An antibody aimed at this face of a thioredoxin from Myxococcota has a mixed surface to deal with. Helices present a phenylalanine-containing nonpolar patch, while acidic side chains and several arginines lie around it. Covering nonpolar atoms is generally favorable, but covering a charge strips away water that must be replaced by a suitable partner.

Target sequence: MSIADQLFASPGLTVVDFTAAWCGPCRQLAPVLHEIEQAYAGRARVVEVDTDEEPALAQAFRVTAMPTVVLLRDGREVGRFVGARPKKFVVGVVERALAGDVAIASP

Starting antibody Fv: VH: EVKLEESGGGLVQPGGSMKLSCVASGITFSDYAMSWVRQSPEKGLEWVAEIGSKRSNYATHYAASVKGRFTISRDDSKSSVYLQMNNLRPEDTGIYYCTTGRFGRGAYTYWGQGTSLTVSS VL: DIVLTQSPASLAVSLGQRATISCRASESVRDGTIVLLNWFQQRPGQPPKLLIYAGLLLASGVPARFSGSGSGTDFSLNIHPMEEDDTAMYFCQQSRGDRNTFGGGTKLEIK

Folding the sequences together gives this model.
């Protein structure tokens, strides 16, 4: 199953982490997203996208800073945020996305 | 491995009716939105209608040129989509393609070979 | 309905050279971040084949000599290097609104 399939064709909520190996804040966010993946198993999936390996996909989502996290519901963007964030913040974003509520934009 | 097969085309007089069918295999049919796209030398490619997947509660959309005259429907138990065409006009003449795609949003990765419709006196 | 204007209507390109086809939309085809602009190839006697989706993403099995670019309302399909099998009609298509539309097509041929 390609990364494009996971992003565009997967039903339900997908949390997409646009990241890079050289990105310090991405390393801070990764364990937070791992905890989210475990806590929301069966209700959301977490997909890591390496922007050096997938430049066209990063360009399609207009990723300009790392990390950028995009939330997709049934393949459609419902929110995003930029930068490493504490777990409480990320849980809040995920819960709003699962409920179908207001999209989250990162400043 | 994915196959779409249209049928039901032919010759019909203006004002007449025709029903097109398309049978799909190699996909989980209820997960896919299904579309009809037609082609003629005069108009090129023209999107006609779409019926959404089960998750979309089978939402339907129609081109302005056919709304009120055409009805798209589906039977997931038969992996089939249909286009009922009423009050046909000469400008409805063309090849009708059944199409779909795993990415949705008009990204039609799978196409049938098409079935020909001629509306003429 | 969003009108897509393709140019040129017809193009002849030498083998190995670059072909560029333009598509201009009457209004933005952006749905938030993603552009909903696709490119199709149609060889004689065949149904259309998806080449590019979301403005720049290659469909499965499409060679890398095909590329898409553009944003908002102005889009291009590039083919480099041009090969004999690329002789076909090319169509852009948008799906941003409830009603999809296609461009009028561009005939591409060798020489």
């Amino acid at each position: 199953m390609s990364i494009a399939d996971q992003l565009f064709a997967s039903p339900g909520l997908t949390v997409v982490d646009f990241t890079a190996a050289w990105c310090g804040p991405c390393r801070q966010l990764a364990p937070v997203l791992h905890e989210i993946e475990q806590a929301y198993a069966g209700r959301a999936r977490v997909v890591e996208v390496d922007t050096d390996e997938e430049p066209a996909l990063a360009q399609a989502f207009r990723v300009t800073a790392m990390p950028t996290v995009v939330l997709l519901r049934d393949g459609r963007e419902v929110g995003r945020f930029v930068g490493a964030r504490p777990k409480k913040f990320v849980v809040g974003v995920v819960e709003r996305a699962l409920a179908g509520d207001v999209a989250i934009a990162s400043p | 491995e994915v196959k779409l097969e249209e049928s039901g085309g032919g010759l019909v007089q203006p004002g007449g009716s025709m029903k097109l069918s398309c049978v799909a295999s190699g996909i989980t049919f209820s997960d896919y939105a299904m579309s009809w796209v037609r082609q003629s030398p005069e108009k090129g490619l023209e999107w006609v209608a779409e019926i959404g997947s089960k998750r979309s509660n089978y939402a339907t959309h129609y081109a302005a040129s056919v709304k009120g005259r055409f009805t798209i429907s589906r039977d997931d138990s038969k992996s089939s989509v249909y286009l009922q065409m009423n009050n046909l006009r000469p400008e409805d003449t063309g090849i009708y393609y059944c199409t779909t795609g795993r990415f949705g949003r008009g990204a039609y990765t799978y196409w049938g070979q098409g079935t020909s419709l001629t509306v003429s006196s | 309905d969003i009108v897509l204007t393709q140019s040129p209507a017809s193009l002849a390109v030498s083998l190995g050279q670059r072909a560029t086809i333009s598509c201009r939309a009457s209004e933005s085809v952006r749905d938030g971040t993603i552009v909903l602009l696709n490119w199709f190839q149609q060889r004689p006697g065949q149904p259309p084949k998806l080449l590019i989706y979301a403005g720049l993403l290659l469909a499965s099995g499409v060679p890398a000599r095909f590329s898409g670019s553009g944003s908002g309302t102005d889009f291009s399909l590039n083919i480099h290097p041009m090969e004999e099998d690329d002789t076909a009609m090319y169509f852009c298509q948008q799906s941003r609104g409830d009603r999809n539309t296609f461009g009028g097509g561009t005939k591409l041929e060798i020489k």

All structures and effects on binding described here came from computation, and none was measured in an experiment. Residues are numbered sequentially along each chain, not by an antibody scheme.

At the start, heavy-chain F103 and light-chain I34, Y53 and L57 surrounded target F8. Heavy-chain R55 formed a salt bridge with target D74, and heavy-chain R102 formed one with target D5.

## Trial 1: heavy-chain G52R

Predicted binding was reduced by heavy-chain G52R, in CDR-H2. The glycine had made no steady target contact, and the arginine only grazed target A105, while light-chain R30 lost its packing against target R62. The long, charged side chain apparently found no partner to repay its bulk, and the starting design was retained.

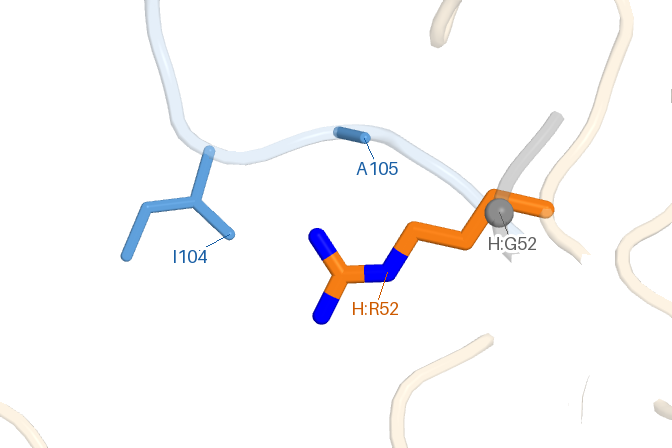
Heavy-chain G52R near target I104 and A105, with the old side chain gray, the new one orange and target residues blue. Each close-up shows one of several predicted models, with close polar atoms joined by dashes; the discussion ignores those that don't recur across predictions.

## Trial 2: light-chain V35D

Light-chain V35D, in CDR-L1, was predicted to be neutral. Where valine had no lasting contact, aspartate formed a salt bridge with target R62. Hydrogen bonds appeared elsewhere, but light-chain T33 came off target F61. The cost of desolvating the charges may have cancelled the gains, and the change was not kept.

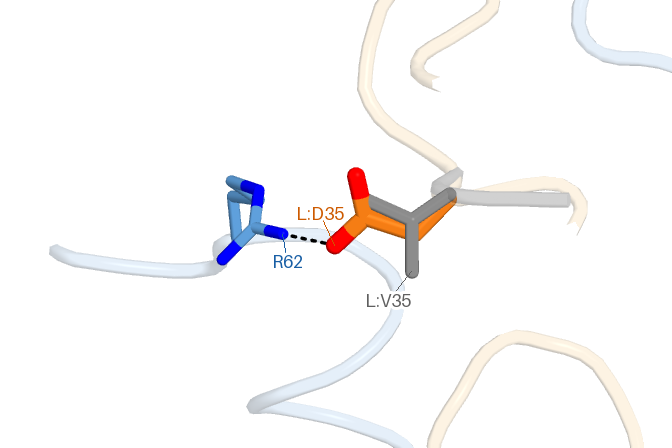
Light-chain V35D with target R62.

## Trial 3: heavy-chain R102L/F103R/R105T

The CDR-H3 combination, heavy-chain R102L/F103R/R105T, came out ahead in the prediction and became the best design so far. In a shifted pose, heavy-chain position 102 exchanged its salt bridge for packing against target D5, F8 and A9. Heavy-chain position 103, formerly lying on target D5 and F8, now hydrogen-bonded to the backbone of F8 and A9 and reached P11 and D74.

Heavy-chain R105 had sat close to the like charge of target R76, whereas threonine rested on target F8. Light-chain Y53 and S60 gave target D5 new hydrogen bonds. Relief of repulsion and better coverage of the helix are plausible reasons, but no single change can be credited.

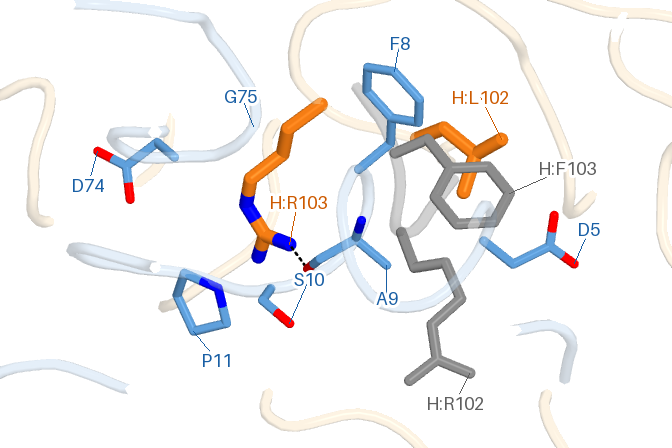
Heavy-chain F103R and R102L with target D5, F8, A9, P11 and D74, the old binder overlaid on the new pose.

## Trial 4: heavy-chain E50F/R55Q, light-chain Y53N

With heavy-chain E50F/R55Q in CDR-H2 and light-chain Y53N in the framework, the modelled interaction got weaker. Heavy-chain position 50 lost its contact with target P107, and Q55 offered target D74 a hydrogen bond in place of a salt bridge. Light-chain Y53 had bonded to target D5 and covered F8, but the shorter asparagine hardly reached either. Any of these losses could have mattered, and the set was dropped.

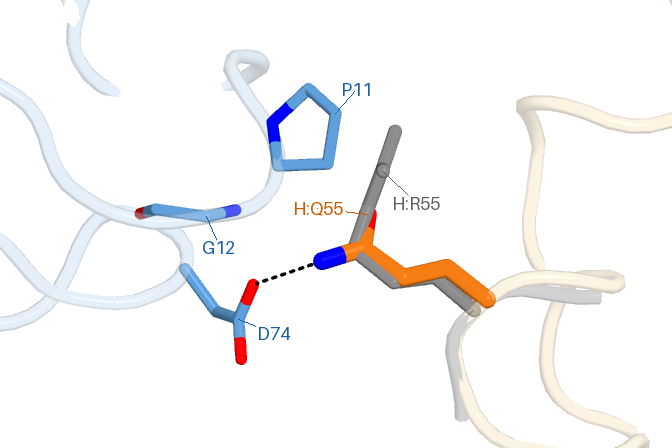
Heavy-chain R55Q with target P11, G12 and D74, the old binder overlaid on the new pose.

## Trial 5: heavy-chain T109F

Heavy-chain T109F, in CDR-H3, was predicted to be beneficial and was carried forward. Threonine had no steady contact, and the new ring only brushed target D5, which explains little. The benefit may have been indirect: new backbone-mediated hydrogen bonds joined heavy-chain G104 to target R76, light-chain Y53 to target A4, and light-chain S60 to target D5.

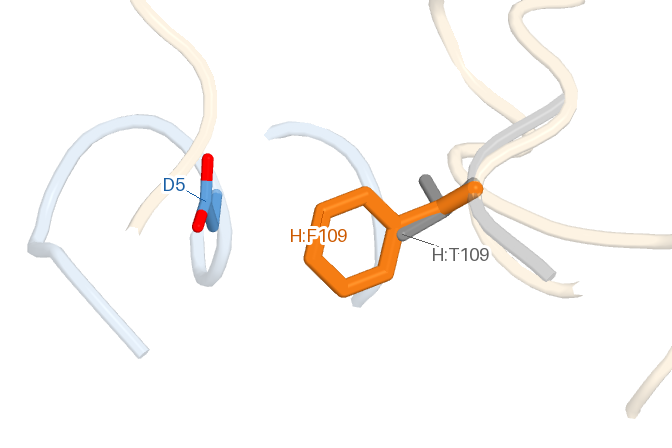
Heavy-chain T109F beside target D5.

## Trial 6: light-chain L56F

Predicted binding was improved by light-chain L56F, in CDR-L2, and the change joined the best design so far. Phenylalanine lay against target A56, Q59 and A60, just as leucine had, but its broad ring may have covered this alanine-rich helical surface better.

The pose also moved. Heavy-chain L102 gained packing against target S10, P11 and D74, while heavy-chain R103 lost its backbone hydrogen bonds and heavy-chain R55 its packing on target D74. The gain therefore need not have been purely local.

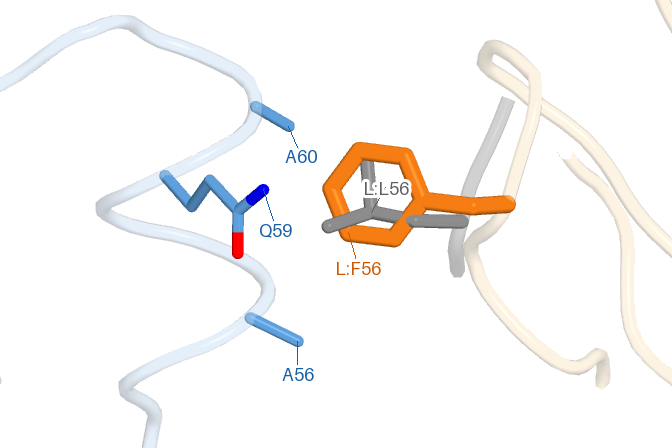
Light-chain L56F with target A56, Q59 and A60.

## Trial 7: heavy-chain R55K

Heavy-chain R55K came out far behind in the prediction and was discarded. Arginine had by now settled against target R45, whereas lysine only skimmed target G12 and D74. As the pose shifted, heavy-chain R103 regained its backbone bonds, but heavy-chain L102 left target S10, P11 and D74. Since the charge was conserved, arginine's reach or flat guanidinium group probably mattered.

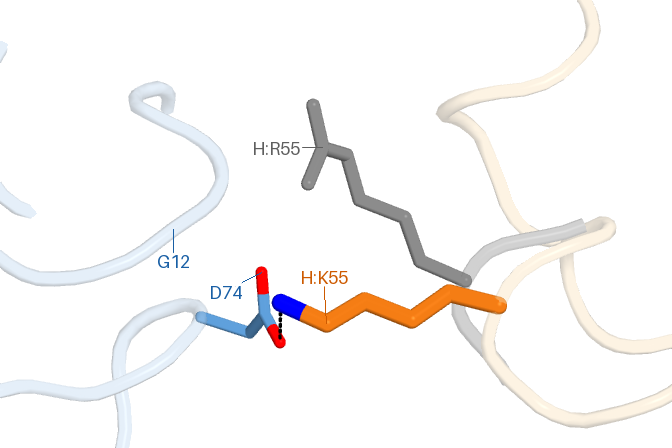
Heavy-chain R55K with target G12 and D74, the old binder overlaid on the new pose.

## Trial 8: heavy-chain Y32L/G104Y, light-chain L57Y

Together, heavy-chain Y32L/G104Y and light-chain L57Y were predicted to destabilize the complex. In CDR-H1, heavy-chain L32 met target P11 more fully than tyrosine had. Heavy-chain Y104 lay on target G75 and R76, replacing glycine's backbone hydrogen bond to R76. Light-chain Y57 kept target F8 and L57 but exchanged A56 and A60 for A4.

In the altered pose, heavy-chain F109 and Y110 both lost target M1. The added tyrosines may have displaced the binder, though their effects cannot be separated. None of the changes was kept.

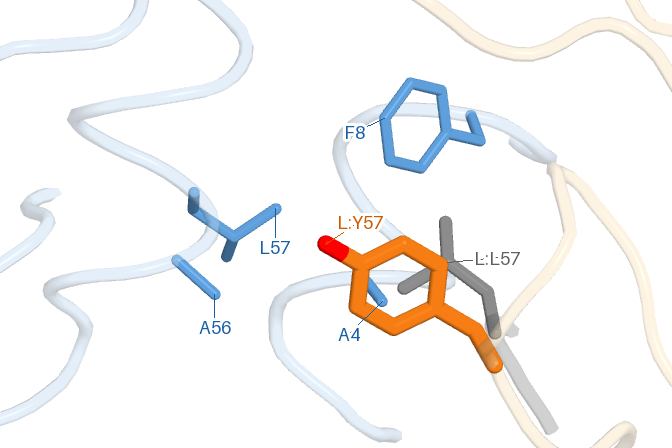
Light-chain L57Y with target A4, F8, A56 and L57, the old binder overlaid on the new pose.

## Trial 9: light-chain L57V

The modelled interaction got much weaker with light-chain L57V. This CDR-L2 leucine had nestled against target F8, A56, L57 and A60, bridging two helices. Valine made only glancing contacts and missed F8, and heavy-chain L102 slid back toward target D5 and F8 as the pose changed. Valine is shorter and branches nearer the backbone, so it probably could not fill the same space. Leucine stayed.

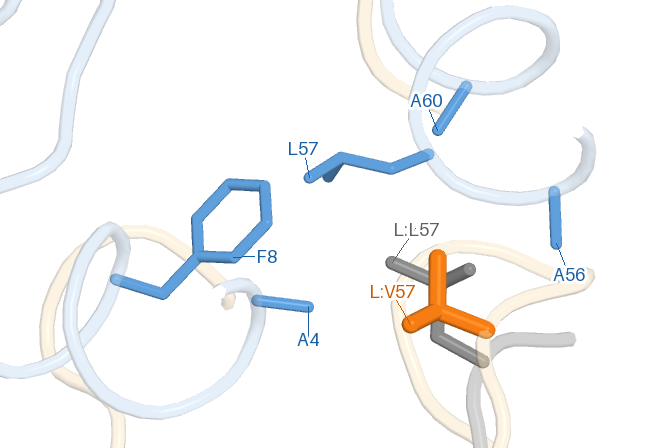
Light-chain L57V with target A4, F8, A56, L57 and A60.

## Trial 10: light-chain I34L

Light-chain I34L, in CDR-L1, left predicted binding essentially unchanged. Both isomers sat against target F8, A60 and F61, suggesting that this spot accepted nonpolar bulk with either branching pattern. Isoleucine was retained.

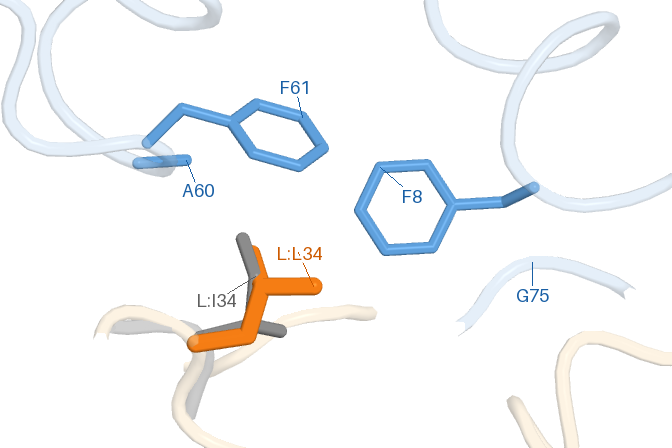
Light-chain I34L with target F8, A60, F61 and G75.

## Trial 11: heavy-chain D31V/L102M, light-chain I34Q

Combining heavy-chain D31V/L102M with light-chain I34Q was predicted to be strongly deleterious. Heavy-chain position 31 remained in faint contact with target P11. Heavy-chain M102 lay on target D5, F8 and A9, giving up leucine's contacts with S10, P11 and D74. Light-chain Q34 abandoned target F8, A60 and F61 to lean on R76 and bond to the backbone of G75 and E77. Uncovering the nonpolar patch was a plausible cost, although no change was isolated, and the set was rejected.

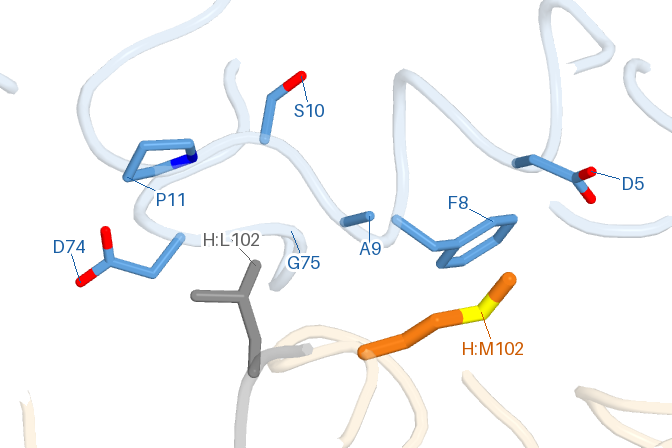
Heavy-chain L102M with target D5, F8, A9, S10, P11 and D74.

## Trial 12: light-chain G97S

The prediction for light-chain G97S, in CDR-L3, came out level with the best design so far. Neither residue made steady contact with the target, so the small added side chain presumably had little to act on. It was not adopted.

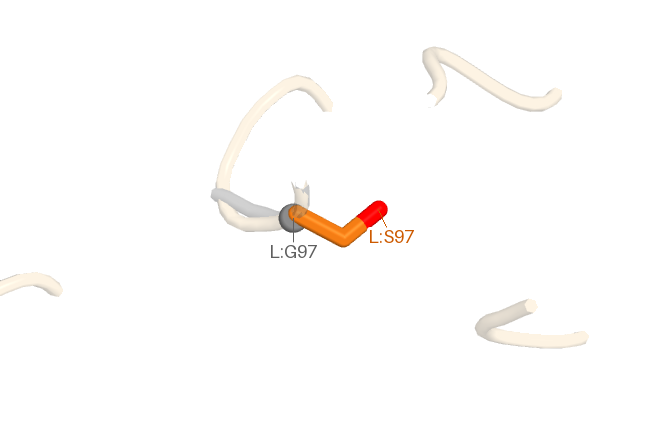
Light-chain G97S, with no target residue close enough to be drawn.

## Trial 13: heavy-chain A33V

Heavy-chain A33V, in CDR-H1, sharply reduced predicted binding. Alanine had just touched target P11, and valine made no steady contact, a difference too small to explain the result. Elsewhere, heavy-chain L102 lost target P11 and D74, and heavy-chain G104 lost its bond to target R76. The extra bulk may have disturbed the neighboring CDR-H3 loop. Alanine was kept.

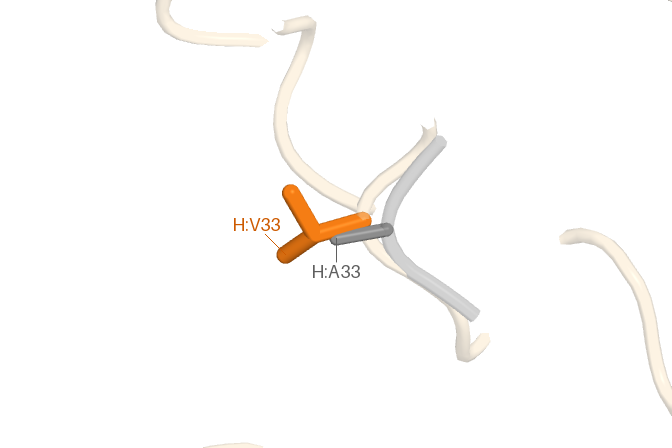
Heavy-chain A33V, the old binder overlaid on the new pose, with no target residue near enough to be drawn.

## Trial 14: light-chain R30Q

With light-chain R30Q, in CDR-L1, the modelled interaction stayed about as strong. Glutamine removed a positive charge near target R62 but made no steady contact itself, and light-chain T33 lost its packing on target F61. The repulsion may have been mild in water, or its relief offset by that loss. The change was left out.

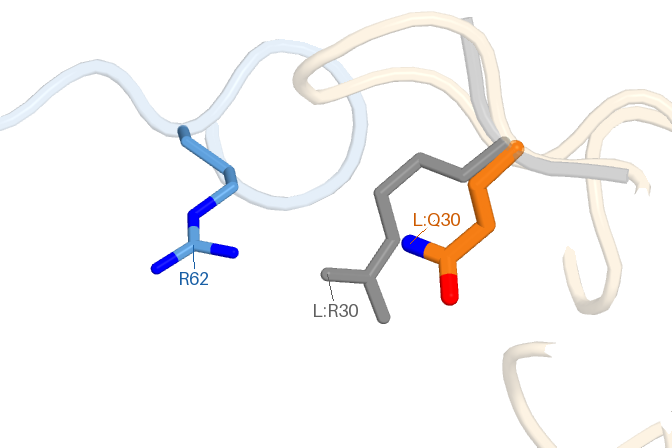
Light-chain R30Q with target R62.

## Trial 15: light-chain L57E

Light-chain L57E was predicted to destabilize the complex greatly and was not retained. No reliable pose emerged, so the glutamate's contacts are unknown. Leucine had occupied the nonpolar surface formed by target F8, A56, L57 and A60, where a carboxylate would probably have lost water without gaining a countercharge.

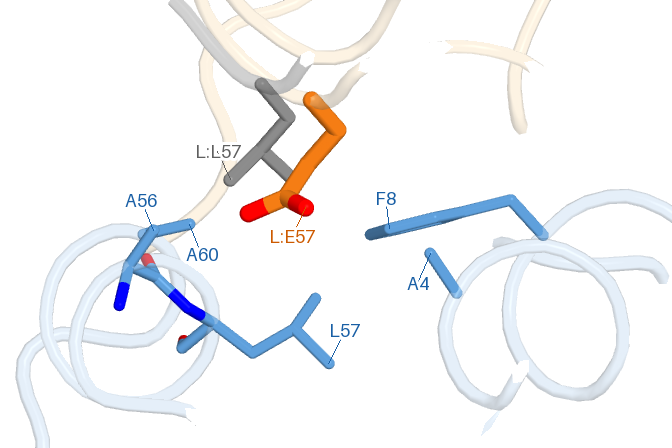
Light-chain L57E with target A4, F8, A56, L57 and A60.

## Trial 16: heavy-chain Y110M

Heavy-chain Y110M, at the end of CDR-H3, fell far behind in the prediction. Tyrosine had rested against target M1, while methionine found no lasting contact. The pose shifted, with heavy-chain L102 leaving target S10, P11 and D74 and heavy-chain R103 returning to the backbone of target F8 and A9. The ring, which was retained, may have helped set the binder's orientation.

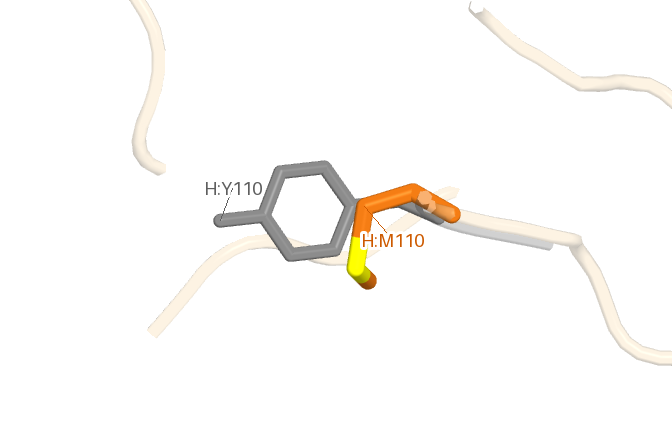
Heavy-chain Y110M, the old binder overlaid on the new pose, with no target residue within drawing range.

## Trial 17: heavy-chain D31F, light-chain L36T/L57I

Predicted binding was greatly reduced by heavy-chain D31F with light-chain L36T/L57I, and the set was dropped. Heavy-chain F31 made fuller contact with target P11, but light-chain T36 lost leucine's packing on target R76. Light-chain I57 kept target A56, L57 and A60 while trading F8 for A4. The pose moved, and heavy-chain L102 again lost target S10, P11 and D74. Isoleucine's failure to reach F8 echoed valine's, though the accompanying changes may have shared the blame.

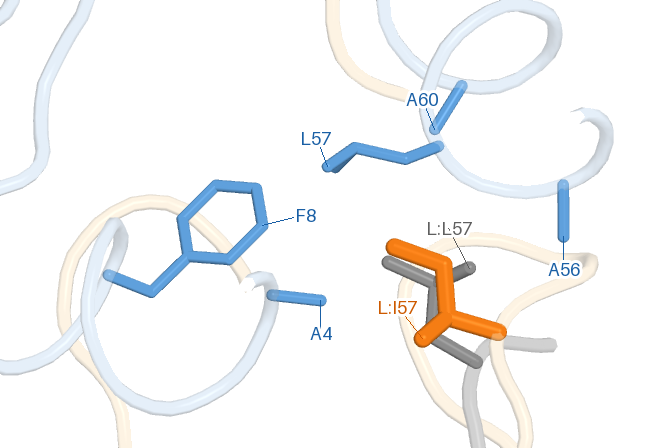
Light-chain L57I with target A4, F8, A56, L57 and A60.

## The best design and what the target wants

The best design overall came from trial 6 and carried heavy-chain R102L/F103R/R105T/T109F with light-chain L56F. It came out far ahead of the start in the prediction, with a confidently modelled interface.

Final sequence: VH: EVKLEESGGGLVQPGGSMKLSCVASGITFSDYAMSWVRQSPEKGLEWVAEIGSKRSNYATHYAASVKGRFTISRDDSKSSVYLQMNNLRPEDTGIYYCTTGLRGTGAYFYWGQGTSLTVSS VL: DIVLTQSPASLAVSLGQRATISCRASESVRDGTIVLLNWFQQRPGQPPKLLIYAGFLLASGVPARFSGSGSGTDFSLNIHPMEEDDTAMYFCQQSRGDRNTFGGGTKLEIK

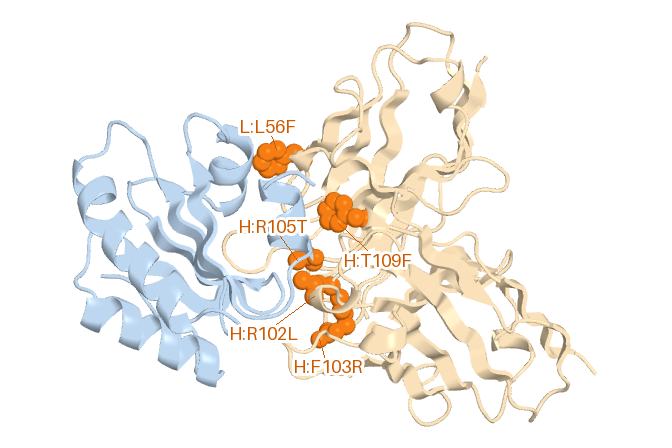
The whole final complex, with the target pale blue, the binder pale orange and the side chains that differ from the start as orange spheres.

The predictions favored a closely fitted nonpolar cover over target F8 and the helix around A56 to F61. Light-chain position 57 did best as leucine, and every design with a shorter, differently branched, aromatic or charged residue there fell behind, some alongside other changes. Light-chain position 56 preferred phenylalanine to leucine, while position 34 accepted isoleucine or leucine. At the rim, light-chain Y53 and S60 supplied hydrogen bonds to target D5, light-chain T33 bonded to target E77 and R80, and light-chain D31 paired with target R76.

On the heavy chain, the predictions favored aromatic rings at 109 and 110 near target M1, arginine at 55 and a small alanine at 33. They also favored L102, R103 and T105 as a group, and large predicted losses often coincided with heavy-chain L102 leaving target P11 and D74. Adding a peripheral salt bridge or removing a like charge near target R62 brought no predicted gain. The things to avoid were charge or a poor fit over the nonpolar patch, and seemingly conservative swaps, such as lysine for arginine or valine for alanine, at positions that appeared to support the pose.